Scientist: The starting design is a 64-residue minibinder against tRNA pseudouridine(55) synthase from a Euryarchaeota archaeon, possibly just one domain of the enzyme.

The target sequence is: MVHRKKVNEVKQSRSEKTYTIRFRGDGIDDQEKAEEAILSLSGQIIDQETPRRVSHRRASKTRRRKVTSIDKVSFDGEEIEVTLRCEAGTYVKELVHSDEGRTTPSVQSVLDADCEVIWLDVLEIHDD

The starting binder is: QLPRFMRNPRVYRRFMRQFLALLRRVEDPGAAAEFARYVEGAGDGFEMEEVIFEIEEYLERVAQ

Modelled complex:
């Protein structure tokens, strides 16, 4: 029973999450093309090296993470709002701004434009 | 705009429940205080989730 409880706790922390992210993209001229590029990340597996911002407290390694789906993309001038679902343990801020190439592919890489996260919110935790 | 995780209180309460459950398992008071400081610095629910993974990795290491 102790091992079963520990396994259940690990499973709970591995739930997929749905996020809404708002970010600024510099120099996006064609919103329809940008939307198509962002949606191309849906279903992809990304490689994430330990983010620079957490490198003092987490082991340096590369993690493979699935971007399960991207459901909504909307534009407000240079600001973009995306709703996406991804595997637990995905660094979503770095998925947006690439972290100087430590996250590959990224929203920044597919847009070929500098991206800066404005805010991020966890909308749902999926208890499948 | 911060903190963003306040917009969905059900998600926030779930993260807090997970965090507190894990924190009670940290026997070293210094480590527990350090994790609490990370949560205090979290600006959104995503940063809260990161602290949960950090505590889990810590607990796995000390169990070895």
């Amino acid at each position: 029973m102790v091992h079963r409880k520990k396994v259940n706790e690990v499973k709970q922390s591995r739930s997929e999450k749905t996020y809404t992210i708002r970010f600024r993209g510099d120099g996006i001229d064609d919103q329809e093309k940008a939307e198509e590029a962002i949606l191309s990340l849906s279903g992809q597996i990304i490689d994430q090296e330990t983010p620079r911002r957490v490198s003092h407290r987490r082991a340096s390694k590369t993690r493979r993470r699935k971007v399960t789906s991207i459901d909504k993309v909307s534009f407000d001038g240079e600001e973009i709002e995306v709703t996406l679902r991804c595997e637990a343990g995905t660094y979503v801020k770095e998925l947006v701004h690439s972290d100087e190439g430590r996250t590959t592919p990224s929203v920044q890489s597919v847009l070929d434009a500098d991206c800066e996260v404005i805010w991020l919110d966890v909308l749902e935790i999926h208890d499948d | 705009q911060l903190p963003r995780f306040m917009r969905n209180p059900r998600v926030y309460r779930r993260f807090m429940r997970q965090f507190l459950a894990l924190l009670r398992r940290v026997e070293d008071p210094g480590a527990a205080a350090e994790f609490a400081r990370y949560v205090e610095g979290a600006g959104d629910g995503f940063e809260m989730e990161e602290v949960i993974f950090e505590i889990e990795e810590y607990l796995e290491r000390v169990a070895q």

How does it sit on the target?

Colleague: The structures and outcomes here are all computational predictions, not measurements. The binder's third helix supplies much of the interface. Its F46 rests among target Y19, Y91, V92, K93 and L120, while acidic side chains in and just before that helix pair with target K17, R53, R57, R58 and K93. From the first helix, binder V11 and F15 lie against V122 and I125 on a target strand. Each variant is compared with its parent, the best design up to that point.

Scientist: What does E56H do, in the third helix?

Colleague: It is predicted to impair binding, so the parent stays. Binder E56 hydrogen bonds to target S13, and with histidine there is no reliable placement of the binder. Losing that bond or the negative charge may be responsible.

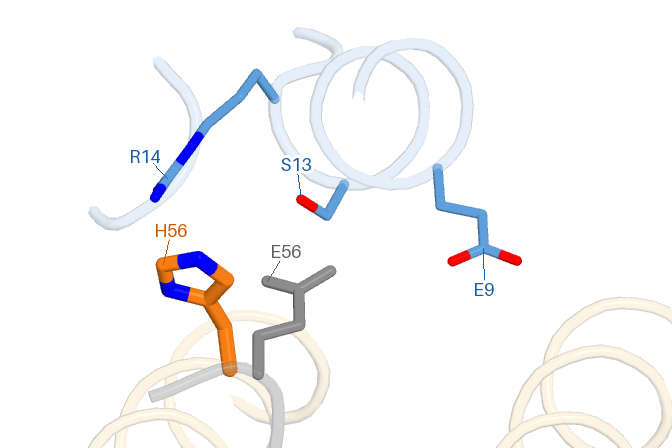
E56H overlaid on the parent's pose, with the old side chain gray, the new one orange, and target E9, S13 and R14 blue. Each close-up shows one of several predicted models, with close polar atoms joined by dashes; a bond that most other predictions lack is treated as absent in the text.

Scientist: How about V11I/E57D, in the first and third helices?

Colleague: The pair is predicted to improve binding, and this variant becomes the parent. Binder I11 meets target V122 and I125 as valine does, and D57 keeps the salt bridge to target R58, while binder F46 loses contact with target K93. The larger isoleucine may fit the hydrophobic strand surface better, but neither replacement can take the credit from this comparison.

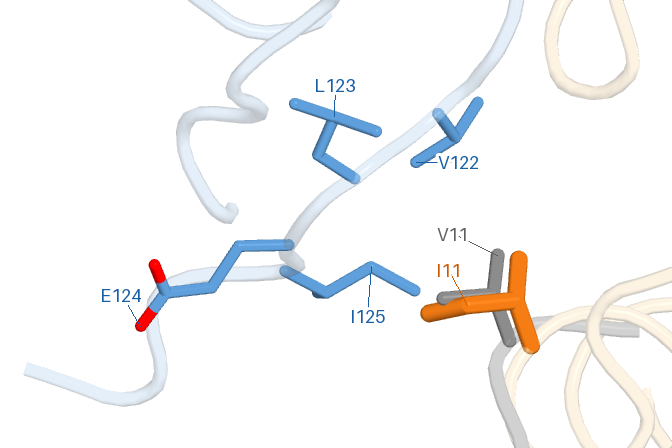
V11I beside target V122, L123, E124 and I125.

Scientist: And F53W, in the third helix?

Colleague: That is predicted to be helpful, and it is carried forward. In the parent, phenylalanine lies against target G89, whereas tryptophan extends across G89, T90 and Y91. Its broader ring probably covers more of this target loop, where glycine leaves the backbone accessible.

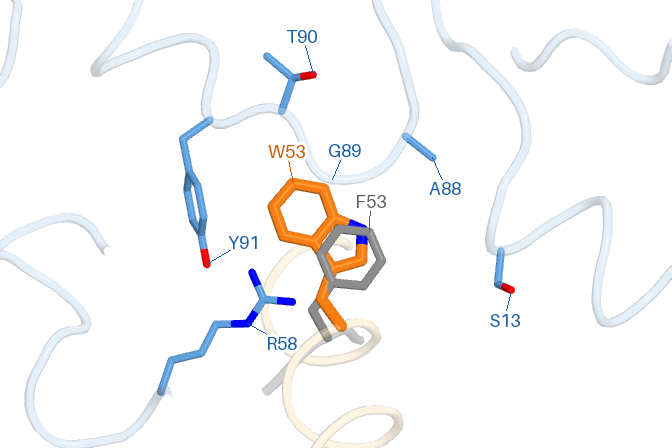
F53W with target A88, G89, T90 and Y91.

Scientist: What happens with I11V, restoring the original residue?

Colleague: It is predicted to impair binding severely, so I11 stays. In this parent the isoleucine contacts target V122 and L123, and with valine the binder's position becomes uncertain. This isolates position 11: with binder W53 and D57 present, the extra carbon matters, perhaps because it fills space against the strand.

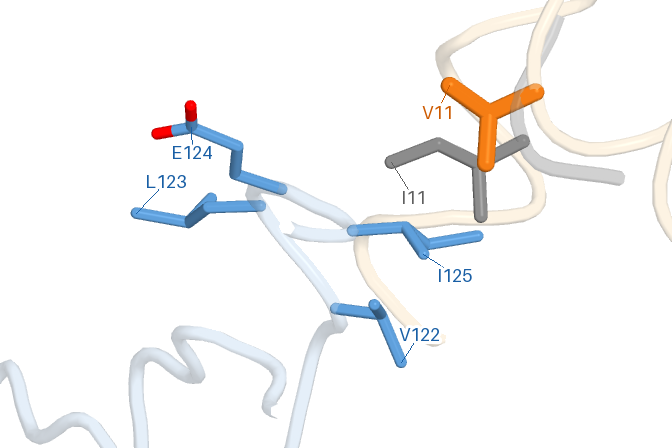
I11V overlaid on the parent's pose, near target V122, L123 and I125.

Scientist: What about R7N/N8F, in the loop before the first helix?

Colleague: Together they are predicted to be very harmful, and neither is kept. Binder R7 has no consistent partner and N8 only grazes target L123, yet the variant has no dependable bound arrangement. Those sparse contacts do not explain the loss.

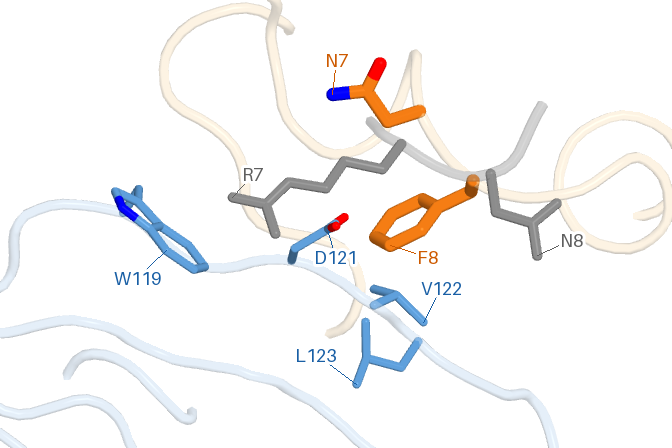
R7N/N8F overlaid on the parent's pose, near target W119, D121 and L123.

Scientist: How does D57F fare, in the third helix?

Colleague: It is predicted to impair binding greatly, and D57 remains. The aspartate forms a salt bridge with target R58, which phenylalanine cannot do, and the variant cannot be placed with confidence. Since glutamate and aspartate both make that bridge, negative charge seems to be what suits this position.

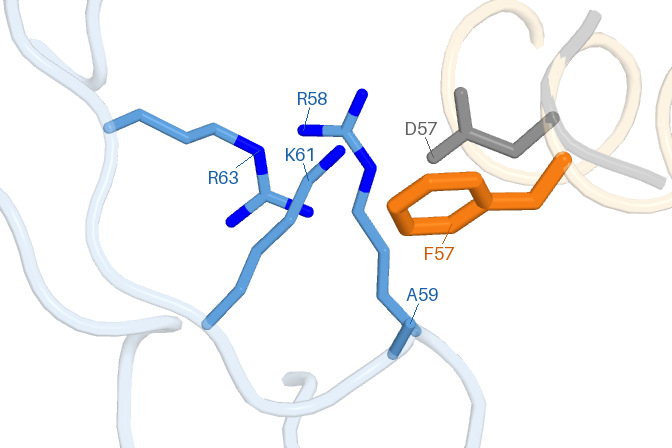
D57F overlaid on the parent's pose, near target R58, K61 and R63.

Scientist: What does N8L do, in the binder's opening loop?

Colleague: This replacement is predicted to be very harmful and is dropped. A glancing contact with target L123 gives way to an equally faint one with target D121, too little to explain the result. Both variants with a hydrophobic residue here fare badly, so asparagine might help shape the entry into the helix, a common role for it.

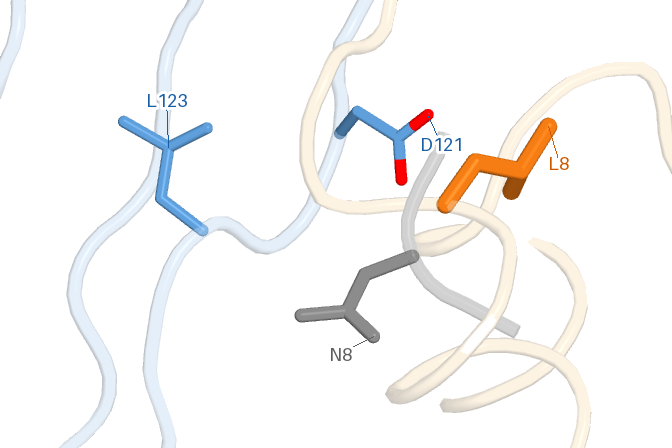
N8L with target D121 and L123.

Scientist: And F46H, near the start of the third helix?

Colleague: It is predicted to improve binding greatly, giving a new parent. Binder F46 sits against target Y19, Y91 and L120. Histidine keeps Y19 and L120, trades Y91 for V92, and hydrogen bonds to the V92 backbone. The likely advantage is a ring that still packs while also satisfying a polar backbone group, which phenylalanine cannot do.

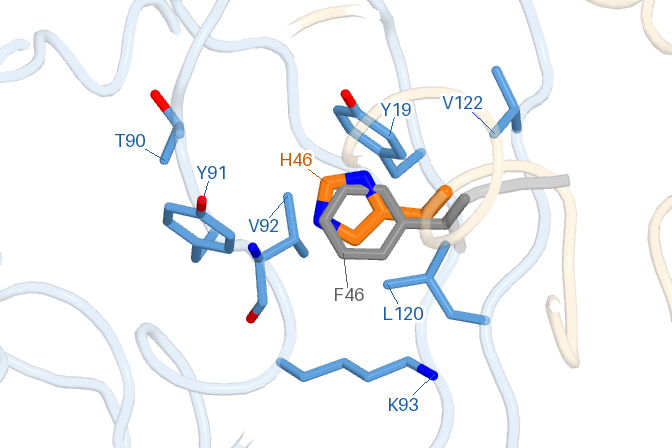
F46H among target Y19, Y91, V92 and L120.

Scientist: What about D44I/V51Y, in the loop before the third helix and in the helix itself?

Colleague: The combination is predicted to impair binding severely, so the parent stands. Binder D44 pairs with target K93, and V51 only brushes target R57. The variant has no trustworthy placement. Isoleucine removes the charge and tyrosine adds bulk, and either could be the cause.

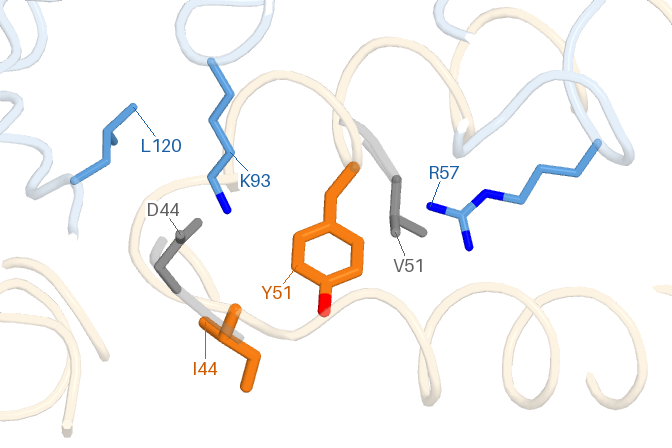
D44I/V51Y overlaid on the parent's pose, near target R57, K93 and L120.

Scientist: How about E60D, toward the end of the third helix?

Colleague: It is predicted to be harmless, with no real gain, so E60 stays. Neither side chain holds a lasting contact with the target, which probably explains why shortening it matters so little.

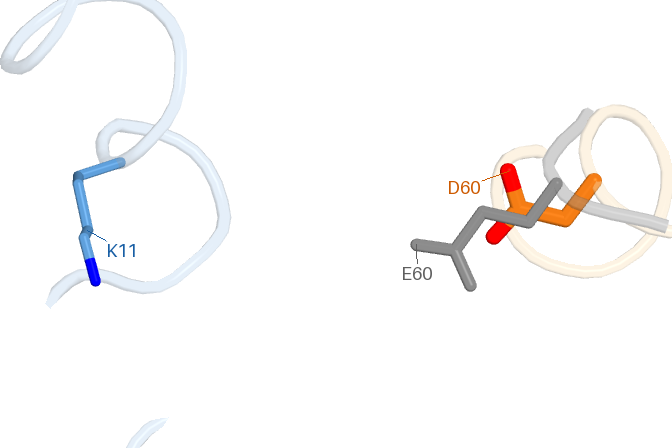
E60D with target K11.

Scientist: What comes of I11L/Q18Y, both in the first helix?

Colleague: This variant is predicted to be very harmful and is set aside. In the parent, I11 lies along target V122, L123 and E124, while Q18 skims target S13. After the replacements the binding arrangement is uncertain. Leucine's different branching may fit the strand poorly, consistent with the sensitivity to valine, but the tyrosine could also be responsible.

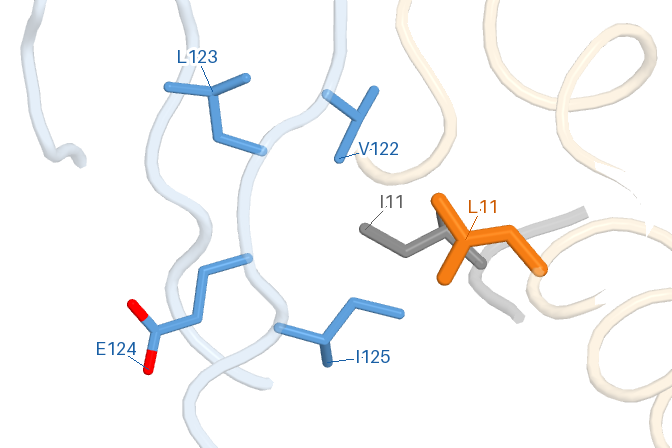
I11L overlaid on the parent's pose, beside target V122, L123, E124 and I125.

Scientist: And D44Y/H46N, around the start of the third helix?

Colleague: These are predicted to impair binding greatly, and both are discarded. Tyrosine cannot reproduce the salt bridge from binder D44 to target K93. Asparagine can hydrogen bond, but lacks the ring that H46 sets against target Y19, V92 and L120. No reliable complex emerges, and the two effects cannot be separated.

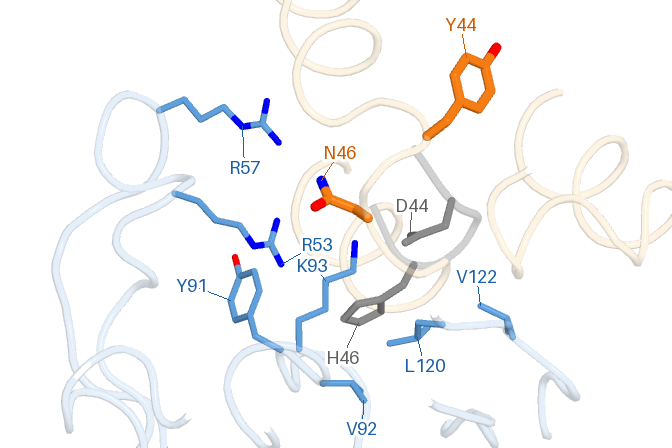
D44Y/H46N overlaid on the parent's pose, near target Y91, V92, K93 and L120.

Scientist: What does R4W do, in the opening loop?

Colleague: It is predicted to be neutral, so the parent keeps R4. Arginine leans on target W119 and forms a salt bridge with D121, whereas tryptophan only grazes D121. Binder I11 also exchanges target L123 for I125. The salt bridge appears dispensable, at least with tryptophan in its place.

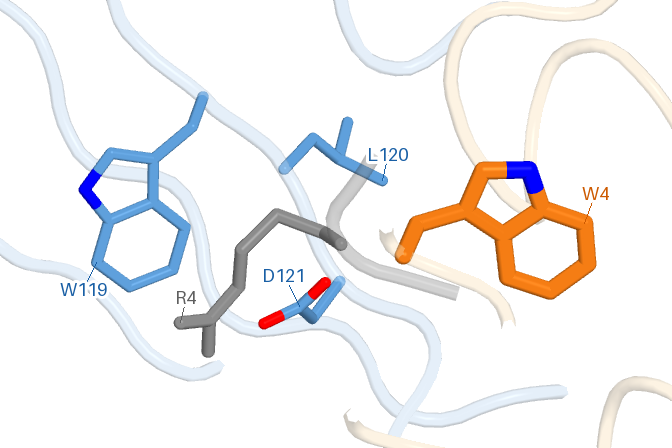
R4W with target W119, L120 and D121.

Scientist: How does G45H fare, at the start of the third helix?

Colleague: The replacement is predicted to be harmless but no better, and it is not adopted. Glycine hardly reaches target V122, while histidine rests against it, and binder I11 again shifts from target L123 to I125. There seems to be room here, though filling it brings no net benefit.

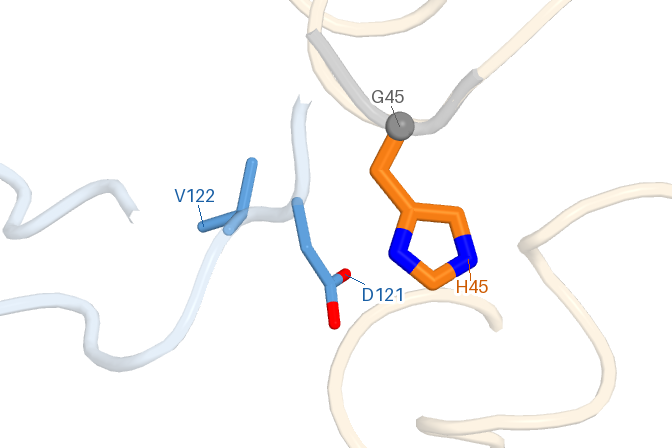
G45H with target D121 and V122.

Scientist: What about E49Q, a turn farther along?

Colleague: It is predicted to impair binding severely, so E49 stays. The glutamate lies against target K17, forms a salt bridge with it, and hydrogen bonds to target Y19. With glutamine, the binder has no well-defined position. Because the two side chains are nearly the same size, the charged carboxylate is probably what counts.

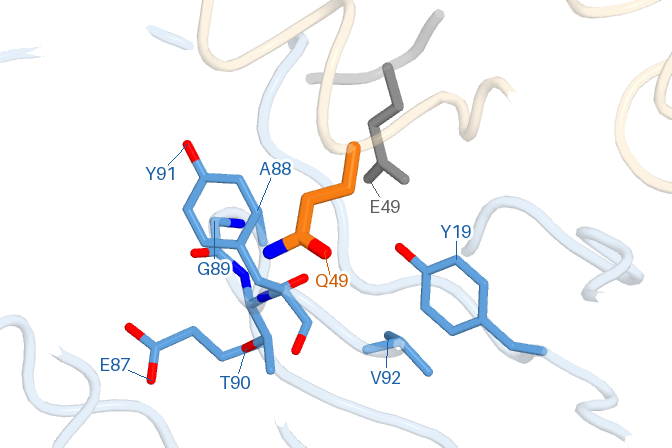
E49Q overlaid on the parent's pose, near target Y19, T90, Y91 and V92.

Scientist: And E49R, at the same position?

Colleague: That too is predicted to be very harmful and is dropped, with the placement again uncertain. Arginine puts a positive charge where the parent pairs with target K17. Repulsion may contribute, but neutral glutamine also fares badly, so losing the carboxylate is the simpler shared explanation.

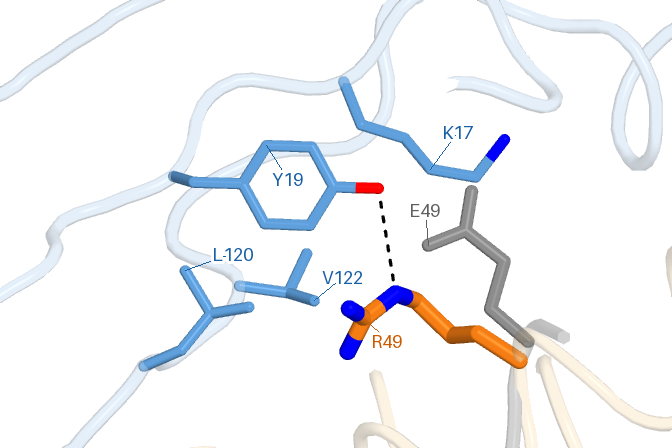
E49R with target K17, Y19, L120 and V122.

Scientist: What happens with V39L, in the second helix?

Colleague: It is predicted to leave binding about the same, and the parent is unchanged. Neither valine nor leucine engages the target consistently, so this conservative replacement appears to lie outside the interface.

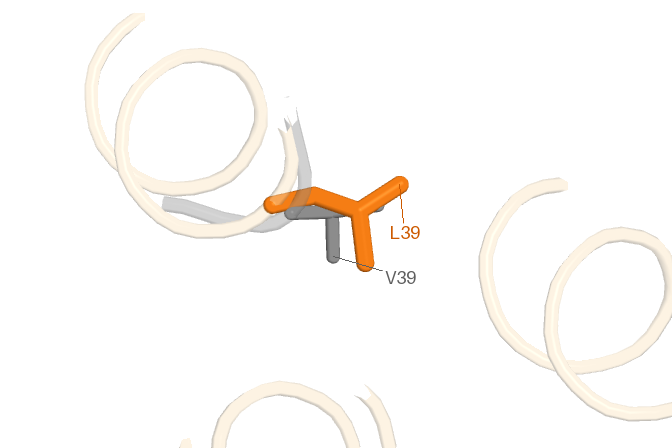
V39L, with no target residue close enough to be drawn.

Scientist: How about Q18R, in the first helix?

Colleague: It is predicted to be harmless, without an advantage, so Q18 stays. Arginine turns a faint contact with target S13 into a hydrogen bond, and binder I11 picks up target I125. The added contacts bring no evident gain, perhaps because restraining a flexible side chain and removing its water offsets them.

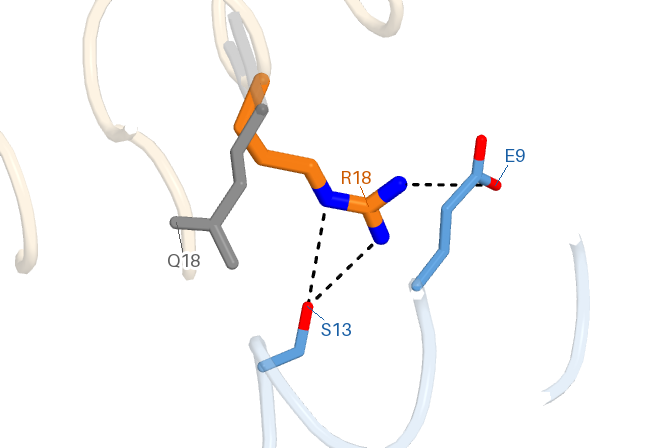
Q18R with target E9 and S13.

Scientist: Which design is best overall?

Colleague: The one carrying V11I/F46H/F53W/E57D. It is predicted to bind far better than the starting design, and its interface is modelled with confidence.

Its sequence is: QLPRFMRNPRIYRRFMRQFLALLRRVEDPGAAAEFARYVEGAGDGHEMEEVIWEIEDYLERVAQ

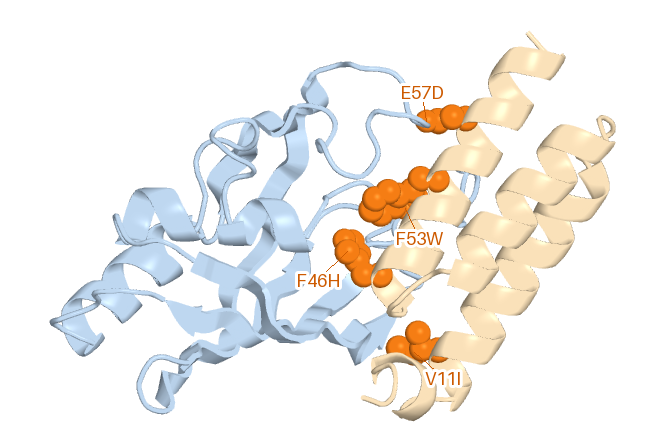
The whole final complex, with the target pale blue, the binder pale orange, and the side chains of V11I/F46H/F53W/E57D as orange spheres.

Scientist: So what does this target want from a binder?

Colleague: The predictions favor closely fitted packing alongside an acidic helix. At binder position 46 they favor histidine, which packs among target Y19, V92 and L120 and bonds to the V92 backbone. At 53 they favor tryptophan across target G89 to Y91, and at 11 isoleucine against the strand around target V122, where binder F15 also rests.

Among the acidic binder residues, single replacements support glutamate at 49 for target K17 and Y19, an acid at 57 for target R58, and glutamate at 56 for target S13. Binder D44, facing target K93, looks worth keeping too, although it changes only alongside other residues. Binder R14, E47, E50 and E54 make further salt bridges whose importance is untested.

The predictions disfavor removing the negative charge at binder 49, 56 or 57, shrinking I11 to valine, or putting leucine in place of N8. The replacements at 4, 39, 45 and 60, and arginine at 18, are tolerated without gain, so an added contact alone is no reason to expect tighter binding.